# Designing a minibinder for a Micromonospora immunity protein

A loop tyrosine, with a large ring to pack against and a hydroxyl for hydrogen bonding, is the most distinctive residue of this site. The target is a contact-dependent growth inhibition system immunity protein from Micromonospora, possibly a single domain of it, and the binder is a helical protein of 92 residues.

Target sequence: MATIEQLERSVWPDPGSDASFLVTRCAHLRRKPLAEFTVEDLRMMLGQEIGVPALLPLAVQVLLRDPLVEGDYYPGDLLSNVLRLPD

Starting binder: MPITVEEFLKFLRLFKRAEGLSPSELYKLLKKELGIDGVISEEEFEELVKKAFKRGKKRAKKAGEEEEDVERRIAFAILLHTILQEARARSQ

Backbone model:
Amino acid sequence: MATIEQLERSVWPDPGSDASFLVTRCAHLRRKPLAEFTVEDLRMMLGQEIGVPALLPLAVQVLLRDPLVEGDYYPGDLLSNVLRLPD
Amino acid sequence: MPITVEEFLKFLRLFKRAEGLSPSELYKLLKKELGIDGVISEEEFEELVKKAFKRGKKRAKKAGEEEEDVERRIAFAILLHTILQEARARSQ
């Protein structure tokens, strides 16, 4: 099961004990199997521009089926973060 | 499949360039460019935006997002969903 960490061949240092939930969660998501990513996982990581080459194709497949998929915030919040990406 | 990844990315680029538009302005743009009024009326569109925004605005505010930005982004998603559903219907 491929992870962003494996695909990038790069291991991030563990976050410090004072790291925010967001920083800590993103660091953990780099080690999560891509096949297990939820809509909210995709929304969060793409919003932080982390793992974009691996995650954007997955997000596009999800959005092709339903642009209104909702993570934790509102209908279309995944699409919103994809649209905010550079390029 | 009725819509390719390449065609989908083309719509995303259009919507990205239209980011500053209100829901009404976006609808009018797509009416002009795609004839979206043949698929969904402006009144139907506005009602869908209102319902979806009502459902998500509290949580979006907790995330620090402006209400007008959230409403506009929901409008983008509804119109893109409408385009994709119409394309699928024509393929069947």

That tyrosine is the target's Tyr74, which lies near the acidic Glu70 and a leucine-rich stretch of helices and loops. Mutations are always in the binder, and each mutant is built from and compared with the running best, initially the starting design. All structures and binding outcomes here are computed, not measured.

## L30M and H81Q

How do L30M and H81Q alter recognition of the target? Predicted recognition is about the same, so neither is kept.

Position 30, in binder helix 2, has no lasting target contact as leucine or methionine. In helix 4, Gln81 preserves the packing of His81 against the target's Pro67 and Leu68 and adds a hydrogen bond to Asp66. The binder's Glu65 also pairs with the target's Arg84. These added polar contacts bring no evident benefit.

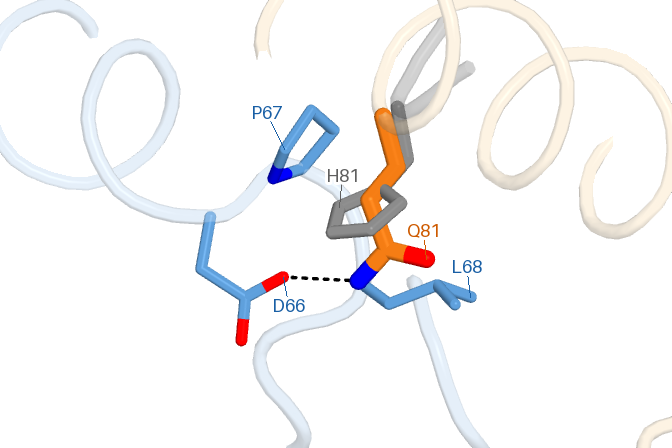
H81Q beside the target's Asp66, Pro67 and Leu68, with the old side chain gray, the new one orange and target residues blue. These views use one predicted model apiece and draw its polar contacts as dashes; the description keeps to bonds found in a majority of the models.

## A77S

Is A77S deleterious to binding? Yes, it is predicted to be, and it is dropped.

Ala77 in binder helix 4 rests against the target's Leu68, as does serine, and the Glu65 salt bridge to the target's Arg84 appears again. No contact is lost to explain the decline, but a hydroxyl may be costly to bury against leucine.

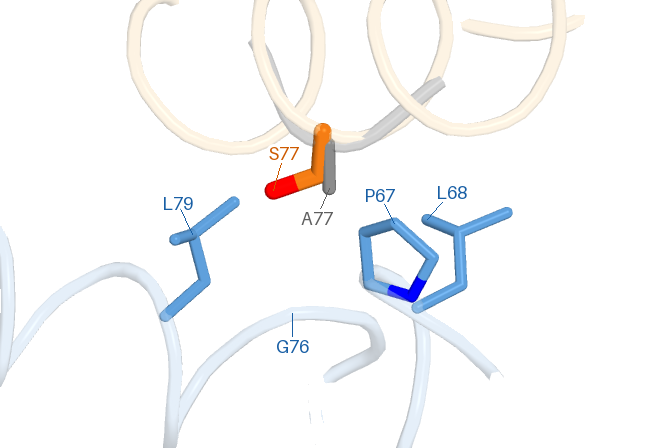
A77S with the target's Pro67, Leu68, Gly76 and Leu79.

## A77I and I78R

Can I order A77I with I78R without worrying about losing binding? No, predicted binding drops sharply.

Both original helix 4 residues pack against the target's Leu68, and the mutant has no reliable bound model. Isoleucine may crowd a space that fits alanine, or arginine may bring charge to a nonpolar surface. The two effects cannot be separated.

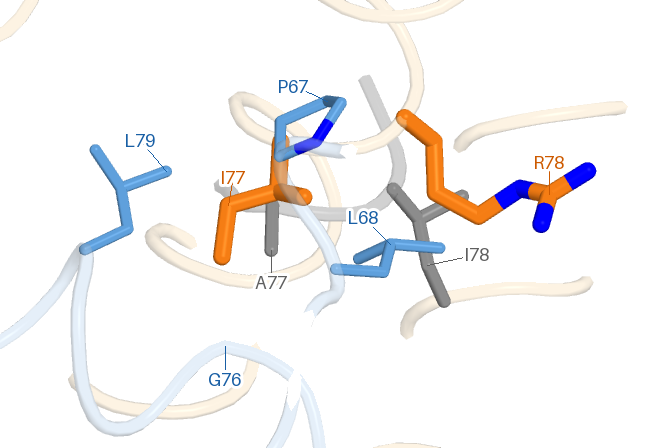
A77I and I78R with the target's Pro67, Leu68, Gly76 and Leu79.

## I74M and L84S

Are I74M and L84S bad news for the binder? Yes, the prediction is much worse.

In binder helix 4, Met74 packs against the target's Tyr74 as Ile74 does. Leu84, however, covers the target's Leu64 and Pro67, whereas serine only grazes Leu64. The binder's Leu80 also loses the target's Leu79, though new contacts form with Leu83 and Arg84. Lost hydrophobic packing is a plausible cause, but methionine may contribute.

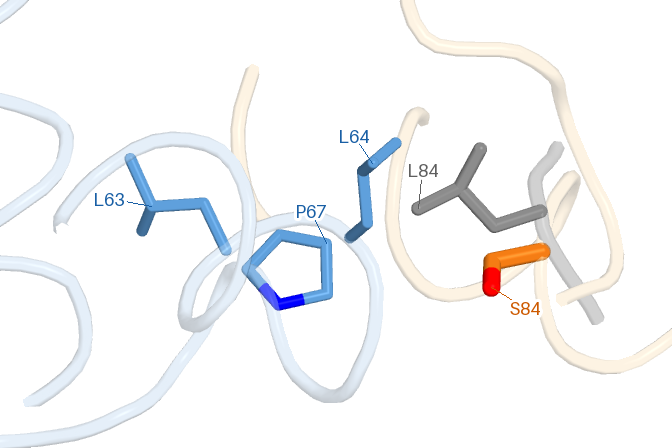
L84S with the target's Leu63, Leu64 and Pro67.

## R59M and I74V

Should R59M and I74V go into affinity maturation? No, together they are predicted to undermine binding severely.

Arg59 in binder helix 3 forms a salt bridge with the target's Glu70, hydrogen-bonds to the Asp72 backbone and packs against Tyr73. Methionine cannot supply those polar interactions, while valine shortens the helix 4 side chain that meets the target's Tyr74. The mutant cannot be placed with confidence, and either mutation could be responsible.

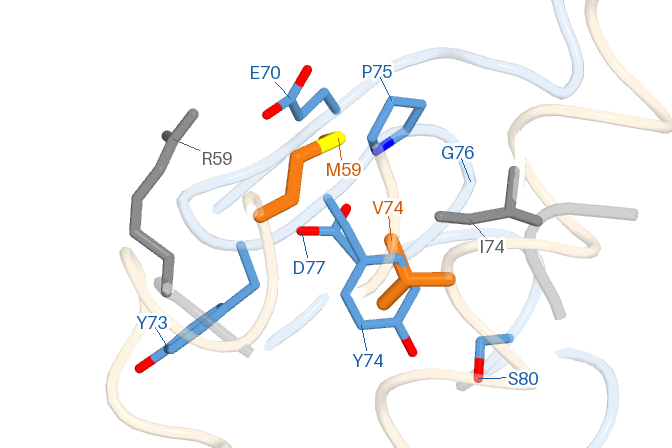
R59M and I74V, overlaid on the earlier design's pose, with the target's Glu70, Tyr73, Tyr74, Pro75, Gly76, Asp77 and Ser80.

## R55F

What does R55F do to recognition of the target? Predicted recognition becomes far worse.

Arg55 in binder helix 3 also forms a salt bridge with the target's Glu70. With phenylalanine, no convincing complex emerges. The mutation both removes a charge and puts a rigid, nonpolar ring near an acidic residue, so the lost salt bridge need not be the whole explanation.

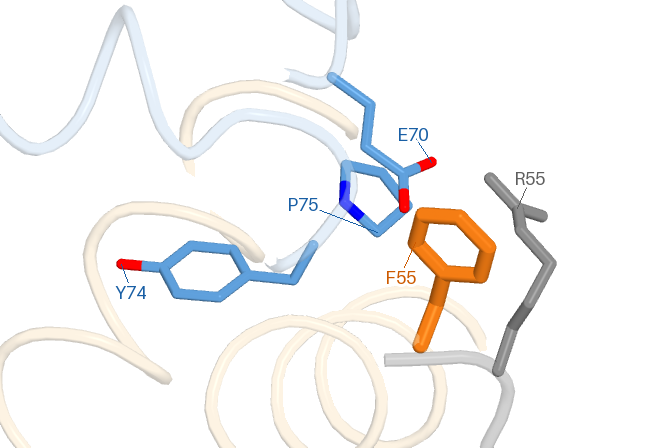
R55F, overlaid on the earlier design's pose, with the target's Glu70, Tyr74 and Pro75.

## R55F and R59H

Is R55F combined with R59H deleterious? Yes, strongly so in the prediction.

Both helix 3 arginines that pair with the target's Glu70 are replaced, and the binding mode is again uncertain. Histidine is shorter than arginine and usually uncharged, making it an unlikely substitute. Because R55F alone already fares so poorly, this mutant says little about R59H itself.

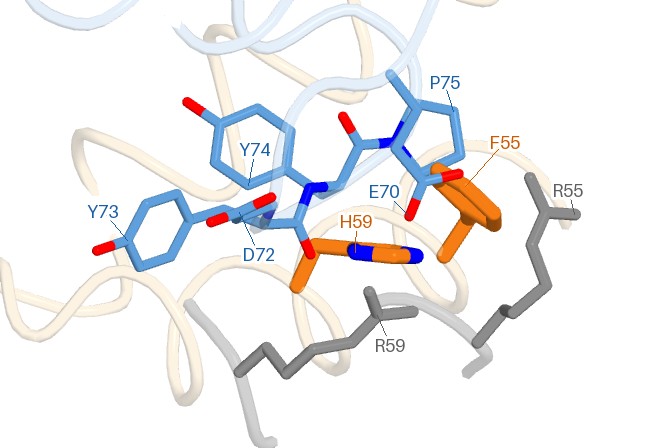
R59H and R55F, overlaid on the earlier design's pose, with the target's Glu70, Asp72, Tyr73, Tyr74 and Pro75.

## F8Q

Can I order F8Q and count on keeping binding? No, binding is expected to fall steeply.

Phe8 in binder helix 1 lies across Val60, Leu63 and Leu64 on a target helix. Glutamine offers a polar amide in place of that broad ring and yields no dependable complex. This single mutation suggests that the patch needs a large hydrophobic partner.

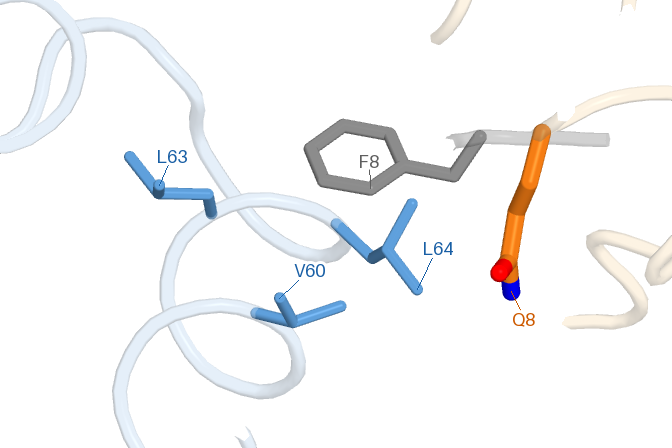
F8Q with the target's Val60, Leu63 and Leu64.

## K16W and L84T

Might K16W and L84T be bad news for binding? Yes, the computed outcome is far worse.

Lys16 in binder helix 1 hydrogen-bonds to the backbone of the target's Leu85, while tryptophan bonds to that of Leu83. Thr84 merely brushes the target's Leu64, Arg65 and Pro67. Despite gains elsewhere, the binder's Arg59 loses its salt bridge to Glu70 and its Arg88 loses a hydrogen bond to the Leu64 backbone. As with serine, a small polar residue at binder position 84 seems inadequate, though it is not tested alone.

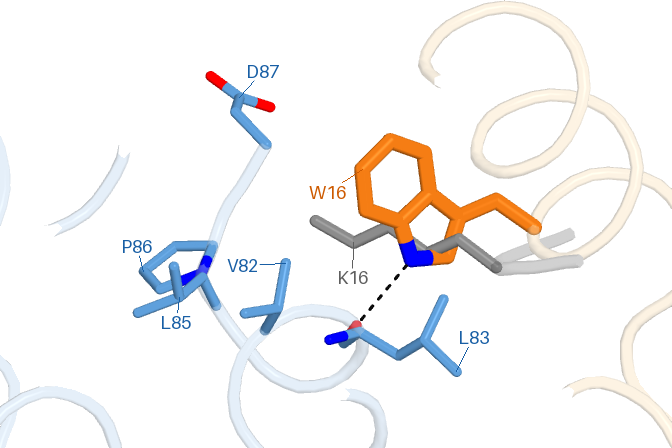
K16W with the target's Val82, Leu83, Leu85, Pro86 and Asp87.

## L12K

Does L12K belong in affinity maturation? No, it is predicted to weaken binding.

Leu12 in binder helix 1 packs against the target's Leu83. Lysine keeps that contact, hydrogen-bonds to the backbones of Leu85 and Pro86, and forms a salt bridge with Asp87. The binder's Phe8 and Phe15 gain packing, but Phe8 loses the target's Leu64 and Lys16 loses its bond to Leu85. The new polar contacts may not repay the cost of placing a charge beside a hydrophobic patch.

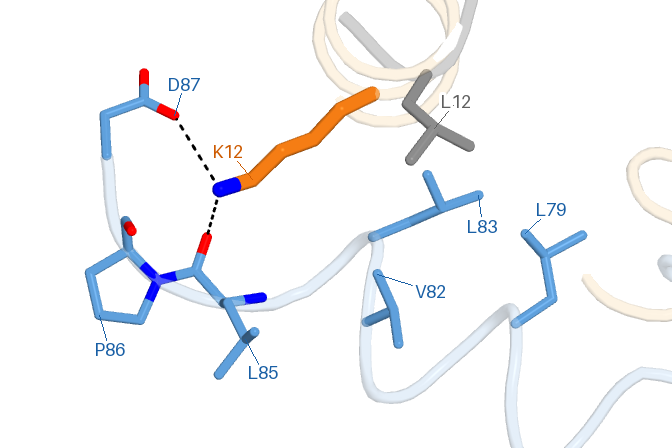
L12K with the target's Leu79, Val82, Leu83, Leu85, Pro86 and Asp87.

## G56Y

How does G56Y change recognition? It worsens greatly in the prediction.

Gly56 in binder helix 3 makes only glancing contact with the target's Tyr73 and Tyr74. The tyrosine mutant has no trustworthy bound arrangement. Its ring is probably too large for the space beside this loop, which does not rule out a smaller side chain.

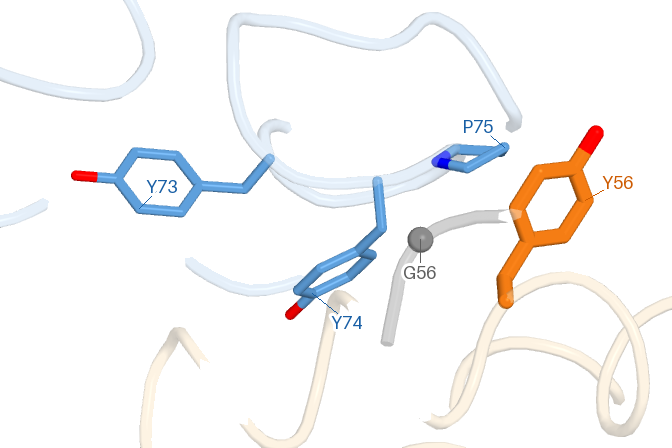
G56Y with the target's Tyr73, Tyr74 and Pro75.

## R55S and I78M

Are R55S and I78M deleterious together? Yes, predicted binding declines.

Ser55 gives up the salt bridge to the target's Glu70 and just grazes Pro75, while Met78 keeps the contact that isoleucine makes with Leu68. The lost charge may matter, although methionine's share is unknown. The decline is milder than with R55F, hinting that the ring brings a penalty of its own.

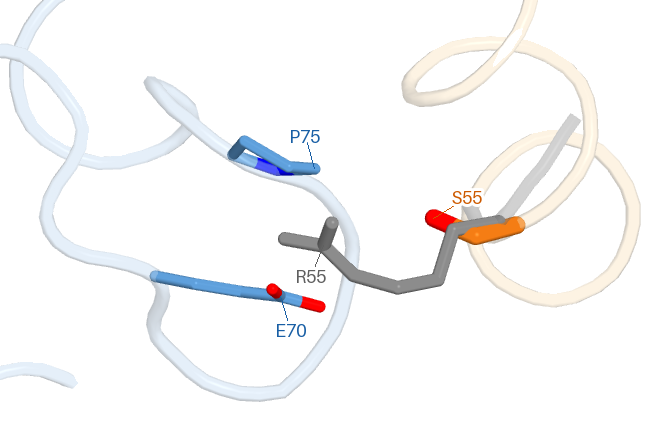
R55S with the target's Glu70 and Pro75.

## L12K and F76M

Can I safely order L12K with F76M? No, binding is expected to drop.

Lys12 again touches the target's Leu83, bonds to the Leu85 backbone and pairs with Asp87. In binder helix 4, Met76 packs against Leu83 as phenylalanine does, and the binder's Phe8 gains contacts with the target's Leu79 and Val82. The outcome resembles that of L12K alone, so methionine offers no evident rescue.

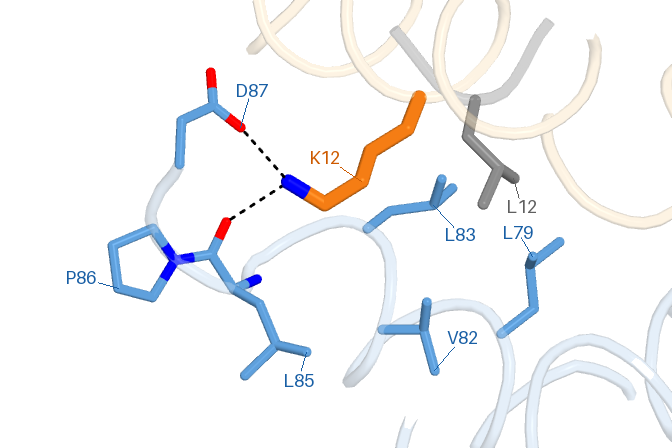
L12K in the double mutant, with the target's Leu79, Val82, Leu83, Leu85, Pro86 and Asp87.

## F76R

Is F76R bad news for binding? No, the prediction improves, and this mutant becomes the running best.

Arg76 retains the packing of phenylalanine against the target's Leu83, and the binder's Arg73 gains a hydrogen bond to the target's Tyr74. Arginine's long aliphatic stem may cover the leucine while its charged tip stays in water. The benefit could also be indirect, through the new hydrogen bond.

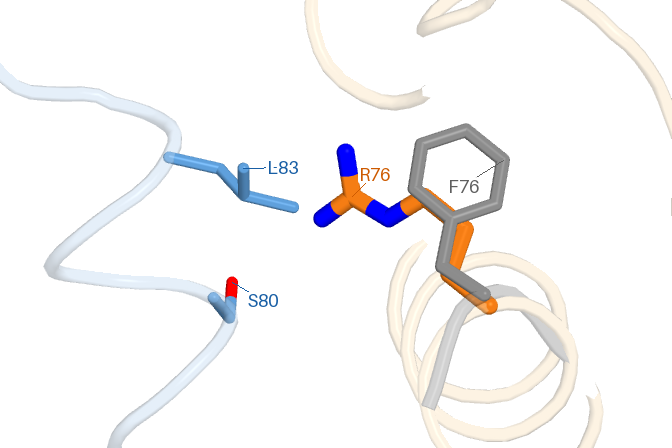
F76R with the target's Ser80 and Leu83.

## K16Y and L84H

Should K16Y and L84H go forward into maturation? No, they are predicted to damage binding badly.

In the running best, Lys16 hydrogen-bonds to the backbones of the target's Leu83 and Leu85, and Leu84 packs against Leu64 and Pro67. No credible complex is found for the mutant. Tyrosine removes a flexible, charged donor, and histidine brings polarity to a nonpolar patch. Either could account for the result.

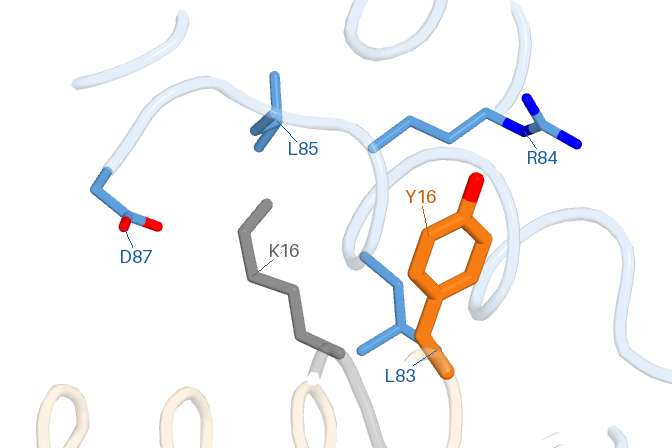
K16Y with the target's Leu83, Arg84, Leu85 and Asp87.

## G56N and R73N

How do G56N and R73N affect recognition? Predicted recognition improves, and both join F76R in the running best.

Asn56 packs against the target's Tyr74 and Pro75, apparently fitting where tyrosine does not. In binder helix 4, Asn73 keeps the hydrogen bond to Tyr74 and the packing against Tyr74 and Ser80. It gives up arginine's hydrogen bond to Ser80 but removes a positive charge near the target's Arg84. Closer packing and less repulsion may both help, and neither mutation can take sole credit.

Elsewhere, the binder's Ile3 gains packing on Leu64, Phe15 on Leu83, and Arg59 bonds to the Tyr73 backbone. Its Leu12 and Ile78 lose their packing and Arg55 its salt bridge, so those contacts appear dispensable in this setting.

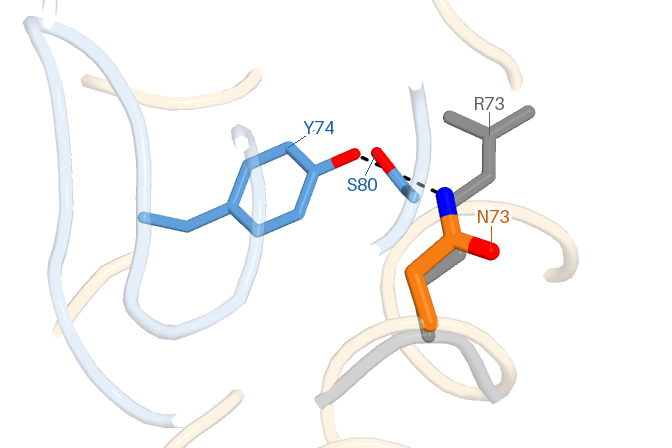
R73N with the target's Tyr74 and Ser80.

## L80K

Is L80K deleterious to binding? Yes, severely, according to the prediction.

Leu80 in binder helix 4 packs against the target's Pro67 and Leu79. With lysine, the binder cannot be positioned reliably. A charge here would probably be buried without a partner.

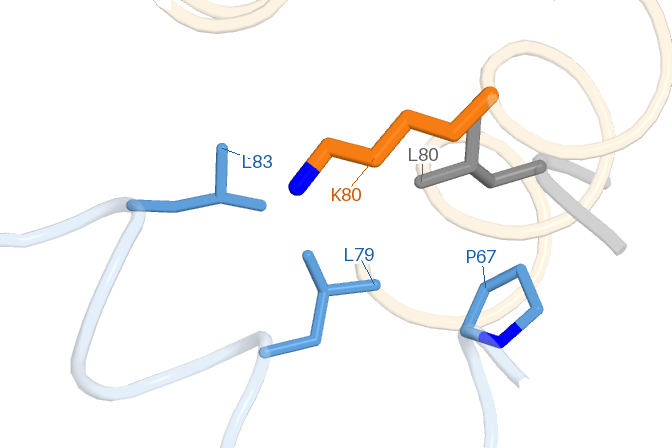
L80K with the target's Pro67, Leu79 and Leu83.

## What the target wants from a binder

The best design overall carries G56N, R73N and F76R. It is predicted to bind far better than the starting design, with a confidently modelled interface.

Final binder: MPITVEEFLKFLRLFKRAEGLSPSELYKLLKKELGIDGVISEEEFEELVKKAFKRNKKRAKKAGEEEEDVERNIARAILLHTILQEARARSQ

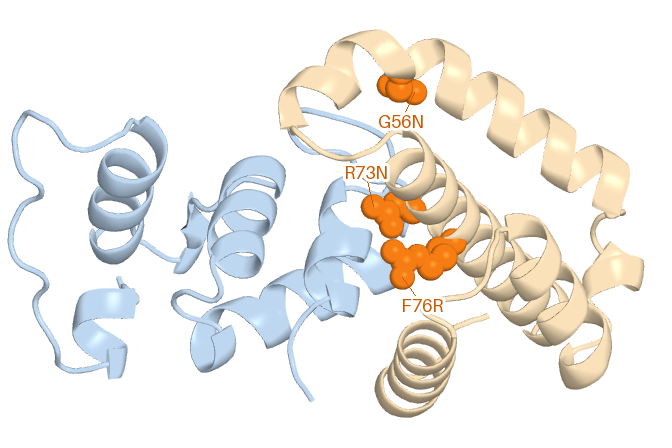
The final complex, with the target pale blue, the binder pale orange and side chains that differ from the start shown as orange spheres.

The predictions favor hydrophobic cover for the target's leucine-rich surface. That means binder Phe8 against Val60, Leu63 and Leu64, Leu80 against Pro67 and Leu79, and a small nonpolar Ala77 against Leu68. Leu84 against Leu64 and Pro67 also seems important, although its replacements always come with another mutation.

Around the target's Tyr74, the predictions favor compact asparagines at binder positions 56 and 73, as a pair, alongside packing from Ala60, Val70 and Ile74. Long, positive side chains suit certain other positions in the binder: Arg59 reaches Glu70 and the neighboring backbone, Lys16 reaches Asp87 and the backbone near it, and Arg76 lies against Leu83.

The predictions argue against aromatic rings at binder positions 55 and 56, lysine at 12 or 80, and polar replacements at 8, 77 and probably 84. An added hydrogen bond or salt bridge does not by itself make a design better, and the hydrophobic contacts are worth preserving first.